Nanobody substitutions against a toluene 1,2-dioxygenase ferredoxin subunit

The target is the toluene 1,2-dioxygenase system ferredoxin subunit from a BD1-7 clade bacterium.

Target sequence: MAFYPLERLINLKDGYRQTFVVNHKELMLVQVAGEHFVFQATCPHKHWPLMAGKIIGKTIECAKHGAQFSMETGLIATDDCSVDCGGLLVRPVVYEGAQIGIDVPASD

Starting nanobody, numbered sequentially along the chain: QVQLQESGGGLVQAGGSLRLSCAVSGIIVSTNIMYWYRQAPGKQRELVAIILLLGSTFYADSAKGRFTISRDNTKNTVYLQMDNLKPEDTAVYYCNAPYRSGQYWGQGTQVTVSS

Co-folded model of the target and the binder:
Amino acid sequence: MAFYPLERLINLKDGYRQTFVVNHKELMLVQVAGEHFVFQATCPHKHWPLMAGKIIGKTIECAKHGAQFSMETGLIATDDCSVDCGGLLVRPVVYEGAQIGIDVPASD
Amino acid sequence: QVQLQESGGGLVQAGGSLRLSCAVSGIIVSTNIMYWYRQAPGKQRELVAIILLLGSTFYADSAKGRFTISRDNTKNTVYLQMDNLKPEDTAVYYCNAPYRSGQYWGQGTQVTVSS
């Protein structure tokens, strides 16, 4: 595993939301109430961009269909979940020096 | 300093076409999500189109099949091609870029579609 930097700590404050490309996947970094979350940038069901979505506490709501997901756990937070209802892929946040990022597999 | 400036609006007959431009400085359009919004008189501002970092595009139902968002990374400019325009498309069109903790908007460009 290797640290992949996303943003410098000096640029982070509440209301931060930004997307990044990491290994051909678009990820979203947000700061809410002093906490940081990293997760896939598109809704799991229909791939609508979550950057257009509303953050409510620790959940993000897809603007297209209203599905809500925990940014902390990735679990669906609406009553329409089923056994096959996919969750939001979340990434553990990593801090290294003056940067925030994620761990990625080292080049094999 | 982040600045967005729309241009290309005007008066056009129904069925016609316009191409809007959004010149961006202070943000690199190829590494940032970019939006077009519009606001008709007496209505709330509504999303029209989105372009993502890898080039995927998304459209509101009212725009799908008629409008195309694109960008020119060498000019740091975002476009909205609008075809088969209808009177319902009459609005002020805004480009928008969320960047870090800020939301950046252009001044808007008026599009008026006559019957």

All structures and binding effects here are computational predictions, with no experimental measurements behind them.

1. L54Y, in CDR2, ranks far lower than the starting design. The original Leu54 lies against the target's Val21, His24 and Glu26, and its backbone hydrogen-bonds to Glu26. With tyrosine, the complex cannot be modelled reliably, so there are no new contacts to interpret. A long, rigid ring may fit poorly where the branched leucine sits.

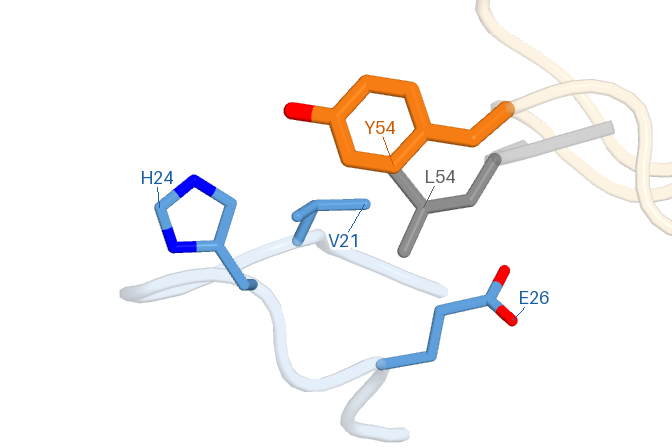
L54Y beside target Val21, His24 and Glu26, with the old side chain in gray, the new one in orange and the target's residues in blue. In every panel, a dashed line is a polar contact in that particular model; the text goes by what most predictions agree on, which may be fewer bonds.

2. L54F is also a much poorer predicted binder, and again no trustworthy arrangement of the two proteins emerges. Phenylalanine is tyrosine without the hydroxyl, so that group alone cannot account for the previous result. Both rings are largely hydrophobic, which suggests that the surface around target Val21 is selective about shape too.

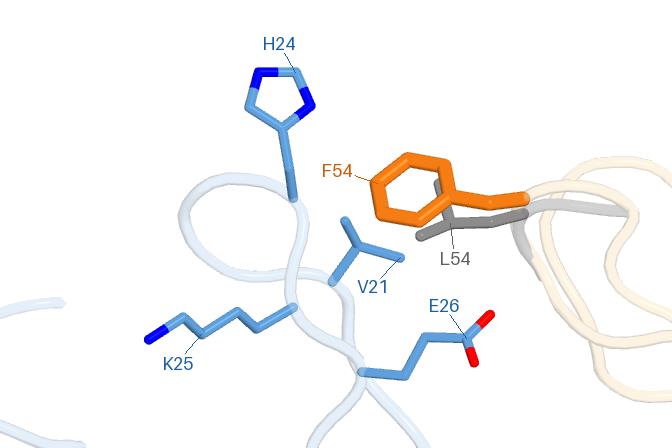
L54F with target Val21, His24, Lys25 and Glu26.

3. I33L, in CDR1, is disfavored by the calculation. Ile33 touches the target's Met51, and leucine keeps that contact while also reaching Thr19. Elsewhere, the binder's Ile50 loses its contact with target Trp48. Moving the side-chain branch point may shift the fit slightly, but one contact gained and another lost do not clearly explain the decline.

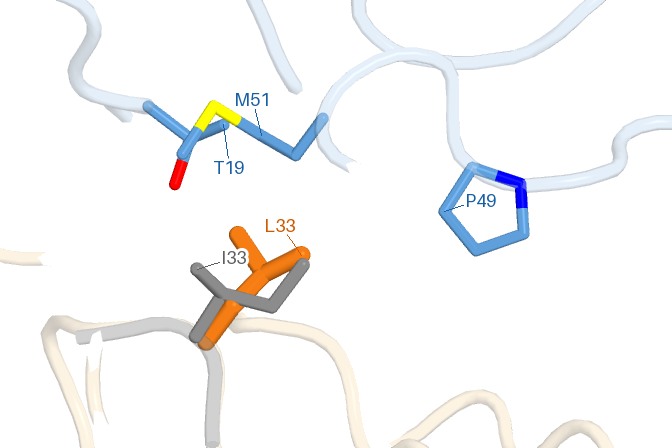
I33L with target Thr19, Pro49 and Met51.

4. F58L, in CDR2, is predicted to diminish binding sharply. The Phe58 ring spans the target's His47, Trp48 and Pro49, whereas leucine reaches only Trp48. The binder also loses the Tyr35 hydrogen bond to the backbone of target Ala52 and the Leu52 contact with target Glu26. New contacts from its Ile33, Leu47 and Tyr99 do not compensate. A patch of three ring-bearing residues plausibly suits a broad, flat partner.

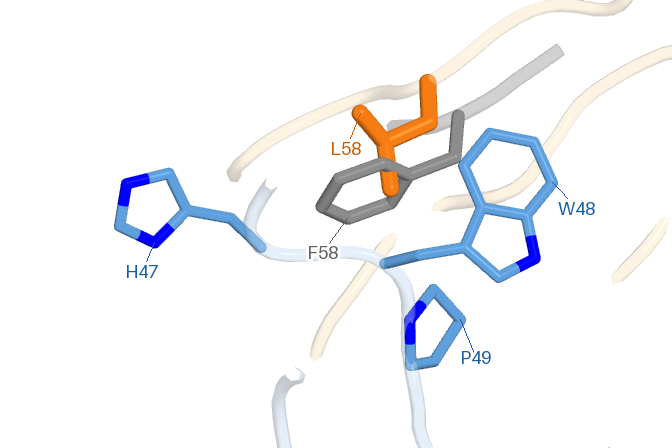
F58L with target His47, Trp48 and Pro49.

5. R100S, in CDR3, is far inferior by the score. Arg100 forms a salt bridge with the target's Glu7, hydrogen-bonds to Asn11 and rests against Asn11 and Tyr16, while its backbone hydrogen-bonds to Gln18 and to the main chain of Arg17. The serine variant has no dependable predicted placement. Serine has neither the reach nor the charge of arginine, so the loop probably loses an anchor.

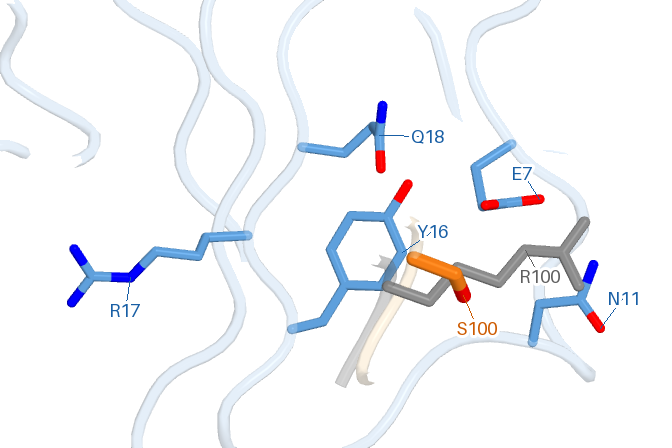
R100S with target Glu7, Asn11, Tyr16, Arg17 and Gln18.

6. S101A, in CDR3, is predicted to boost binding, and this variant becomes the current lead. Ser101 touches the target's Lys13 and hydrogen-bonds to the backbone of Lys13 and Tyr16. Alanine gives up those bonds but nestles against both residues. The binder's Leu47 and Tyr99 also pick up contacts with target Trp48 and Gln18, respectively. Burying a hydroxyl means stripping water from it, and the serine's bonds may not repay that cost.

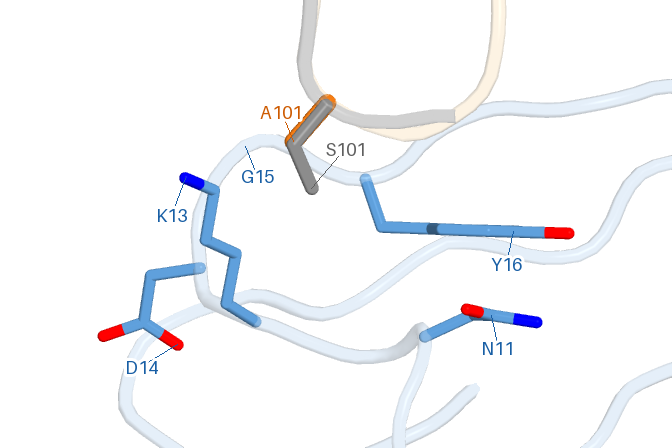
S101A with target Asn11, Lys13, Asp14, Gly15 and Tyr16.

7. L54D ranks far below the current lead, and the model cannot settle on a credible complex. Aspartate removes the hydrophobic surface that meets target Val21 and would bring a negative charge near target Glu26. Together with the two aromatic variants, this suggests that position 54 needs both the nonpolar character and the shape of leucine.

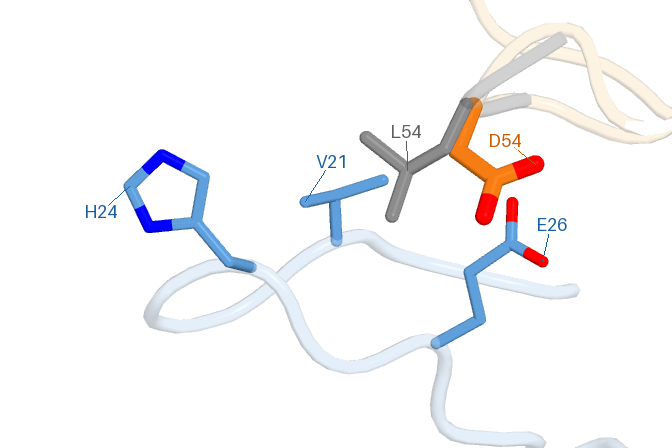
L54D, with the variant laid onto the earlier design's pose, beside target Val21, His24 and Glu26.

8. L52M, in CDR2, gives a better predicted binder and is carried forward alongside S101A. Methionine touches the same target residues as leucine, Glu26 and Pro49, and the binder's Arg100 loses its hydrogen bond to target Asn11. Those contacts do not explain the gain. One possibility is that the flexible, unbranched side chain settles more comfortably against the same partners.

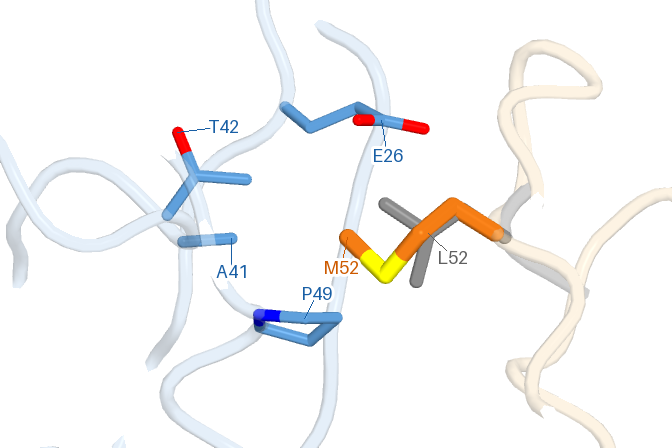
L52M with target Glu26, Ala41, Thr42 and Pro49.

9. R100I is strongly disfavored by the calculation. Isoleucine touches only the target's Gln18, so the Glu7 salt bridge, the Asn11 and Tyr16 contacts and the backbone hydrogen bonds all disappear. The rest of CDR3 changes too: Pro98 leaves target Met51, Ala101 leaves target Lys13, and Tyr99 moves from target Gln18 to Arg17 and Met51. A short, branched, uncharged side chain seems unable to hold the loop in its former place.

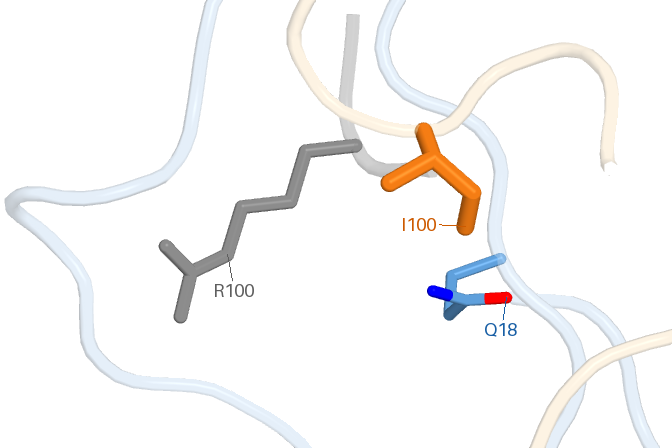
R100I beside target Gln18, with the old binder laid onto the new pose.

10. With R100Y, the design is a far poorer predicted binder than the current lead. Tyrosine preserves the backbone hydrogen bonds to target Arg17 and Gln18 and lies against Glu7, Asn11, Tyr16 and Gln18, but it cannot form the salt bridge. The binder's Ala101 gains target Gly15, while its Tyr99 loses Gln18. Since so much contact survives, the missing positive charge is the likeliest cause, and serine and isoleucine lack it as well.

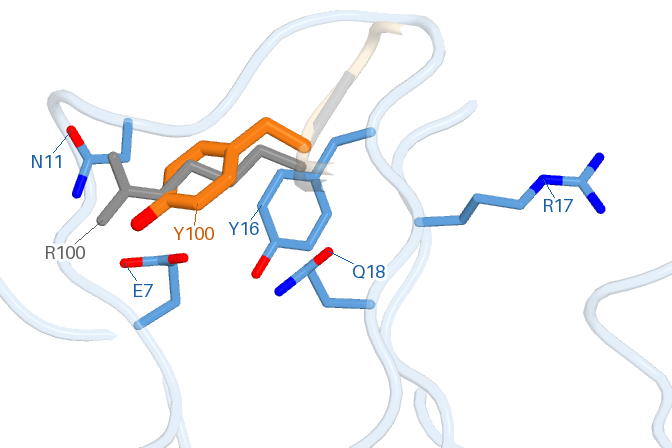
R100Y with target Glu7, Asn11, Tyr16, Arg17 and Gln18.

11. Y99W, in CDR3, ranks about level with the current lead and is not kept. Tyr99 leans on the target's Gln18, which tryptophan only grazes, and the binder's Arg100 recovers its hydrogen bond to target Asn11. These changes may offset each other. The larger ring finds no additional target surface to use.

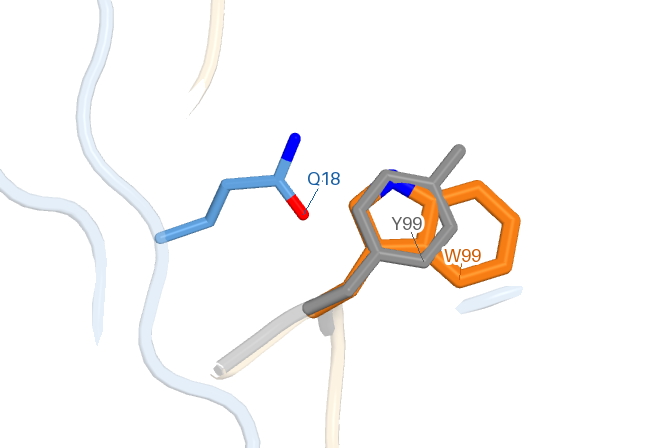
Y99W with target Gln18.

12. Y99L is predicted to diminish binding greatly. Leucine makes only marginal contact with the target's Arg17 and Gln18. Tryptophan also largely gives up Gln18 without such a penalty, so that contact alone does not explain the drop. An aromatic ring at position 99 may help support the shape of CDR3, though that is an inference.

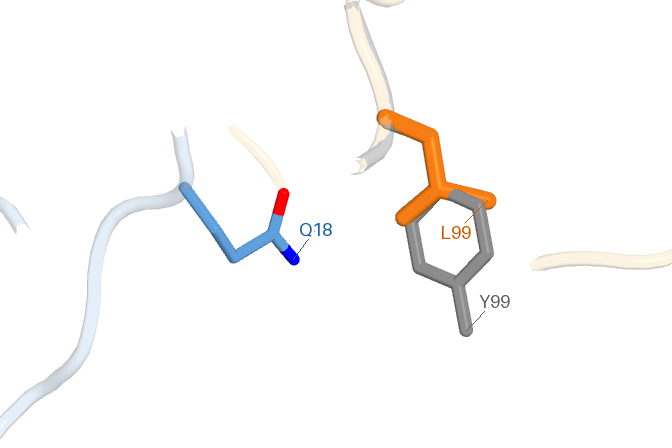
Y99L with target Gln18.

13. A101L leaves predicted binding essentially unchanged, so alanine stays. In the current lead Ala101 touches only the target's Lys13, and leucine extends to Gly15 and Tyr16 as well. Meanwhile, the binder's Tyr35 loses its hydrogen bond to target Ala52, and Arg100 slips away from target Asn11. There appears to be room for a larger nonpolar group, but no net reward for it.

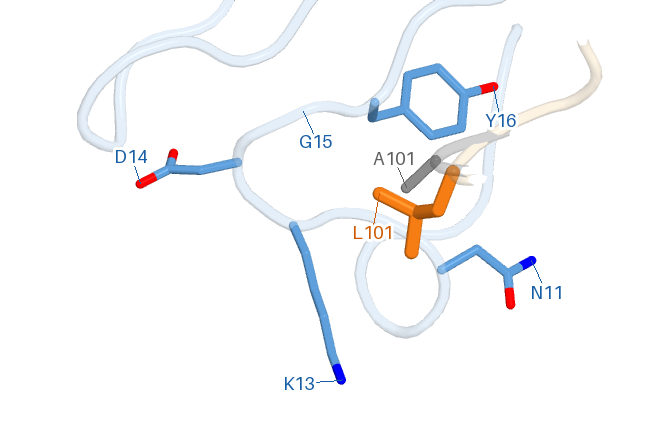
A101L with target Asn11, Lys13, Asp14, Gly15 and Tyr16.

14. P98I, in CDR3, is superior by the score and joins L52M/S101A in the current lead. Proline touches only the target's Met51, while isoleucine reaches both Met51 and Arg17. The binder's Ile33 also gains target Thr19, although Tyr35 loses its bond to the backbone of target Ala52. The benefit could come from wider nonpolar contact, from releasing proline's constraint on the loop, or from both.

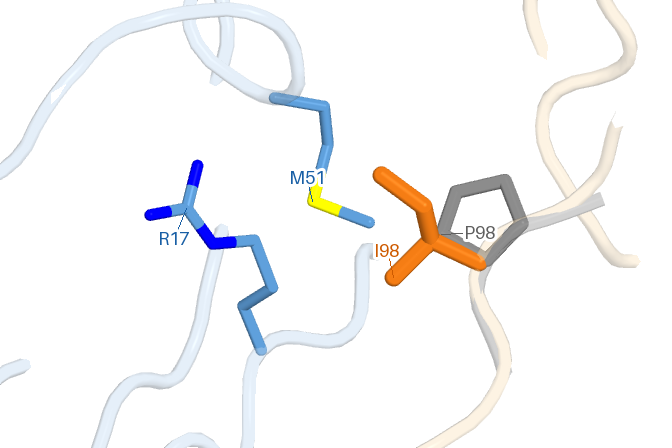
P98I with target Arg17 and Met51.

15. F58I ranks lower than the current lead. Isoleucine keeps the target's Trp48 and Pro49 but loses His47, and a new contact between the binder's Leu53 and target Glu26 does not make up for it. As with leucine, an aliphatic side chain covers only part of the patch that phenylalanine spans, which probably accounts for the loss.

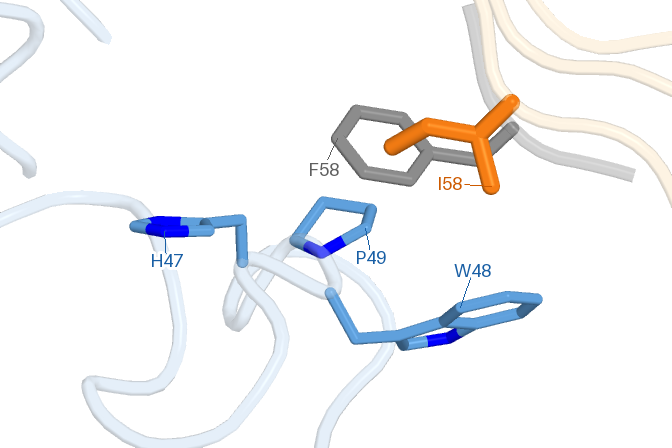
F58I with target His47, Trp48 and Pro49.

16. F58Y is neither favored nor disfavored by the calculation, and Phe58 is retained. Tyrosine maintains the contacts with target His47, Trp48 and Pro49 and adds a hydrogen bond to the His47 backbone. Across the substitutions at this position, the aromatic ring seems to be what counts, with the extra bond bringing no clear benefit.

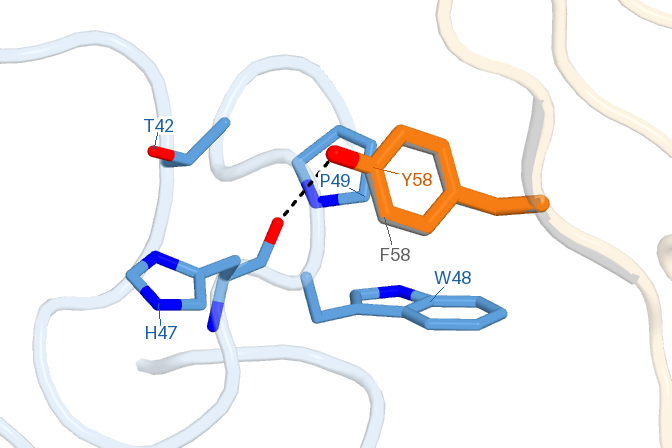
F58Y with target Thr42, His47, Trp48 and Pro49.

17. M52L, which restores the original residue, is inferior by the score. Both side chains again touch the target's Glu26 and Pro49, so the contacts offer no explanation. The reversal does show that the predicted preference for methionine holds with Ile98 in place, consistent with a subtle difference in fit.

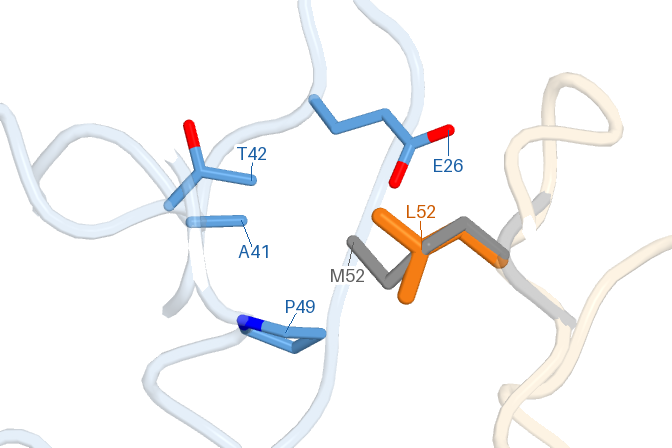
M52L with target Glu26, Ala41, Thr42 and Pro49.

18. I33L, now made in the L52M/P98I/S101A background, ranks about the same as the current lead and is not adopted. Ile33 already reaches the target's Thr19 and Met51 here, and leucine does likewise, while the binder's Met52 gains target Thr42. The Ile50 contact with target Trp48, lost in variant 3, survives this time. The cost of this substitution seems to depend on the surrounding residues.

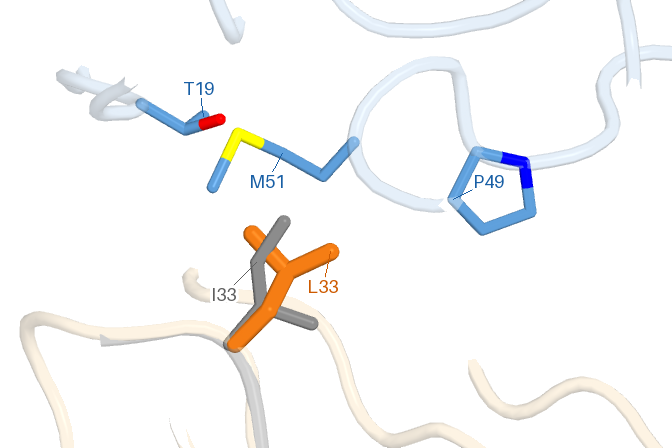
I33L with target Thr19, Pro49 and Met51.

19. N32R, in CDR1, is predicted to diminish binding. Asn32 hydrogen-bonds to the target's Gln18, whereas arginine merely rests against it. The binder's Tyr99 also loses Gln18, although Arg100 regains its bond to target Asn11 and Ala101 reaches target Gly15. A short amide is probably better placed to pair with this glutamine than a long, charged side chain.

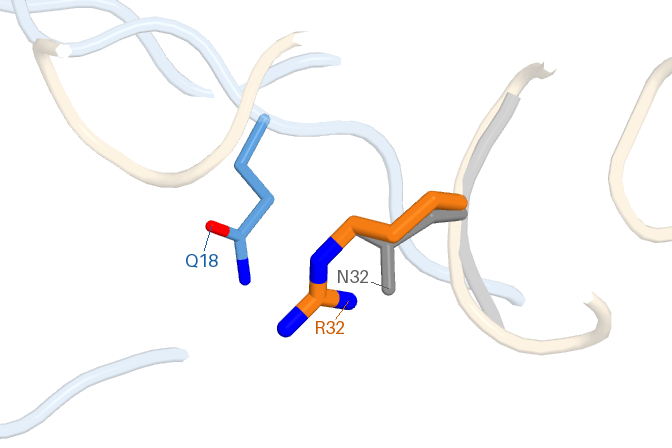
N32R with target Gln18.

The best design overall is L52M/P98I/S101A, which ranks far higher than the starting nanobody and has a confidently predicted interface.

Final sequence: QVQLQESGGGLVQAGGSLRLSCAVSGIIVSTNIMYWYRQAPGKQRELVAIIMLLGSTFYADSAKGRFTISRDNTKNTVYLQMDNLKPEDTAVYYCNAIYRAGQYWGQGTQVTVSS

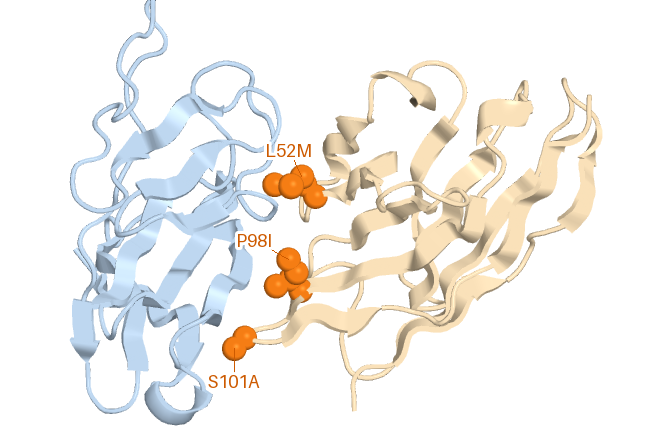
The whole final complex, with the target in pale blue, the binder in pale orange and the side chains that differ from the start as orange spheres.

The predictions favor a binder built around three positions: leucine at 54 against the target's Val21, His24 and Glu26; phenylalanine or tyrosine at 58 across His47, Trp48 and Pro49; and arginine at 100 paired with Glu7. They also favor an aromatic ring at 99 and asparagine at 32, both beside target Gln18. The binder's Leu53 contacts target Thr19, Phe20 and Val21, and its Asp61 forms a salt bridge with target Lys64, but neither is varied, so their importance is untested.

The predicted gains come from nonpolar side chains next to those anchors: methionine at 52 against target Glu26 and Pro49, isoleucine at 98 against Arg17 and Met51, and alanine at 101 against Lys13. Leucine is tolerated at 101 and, in the final background, at 33, without improving either.

The calculations argue against aromatic rings or aspartate at 54, branched aliphatic residues at 58, leucine at 99, arginine at 32, and any of the uncharged replacements tried at 100. An added contact or hydrogen bond is not enough by itself to improve predicted binding to this target.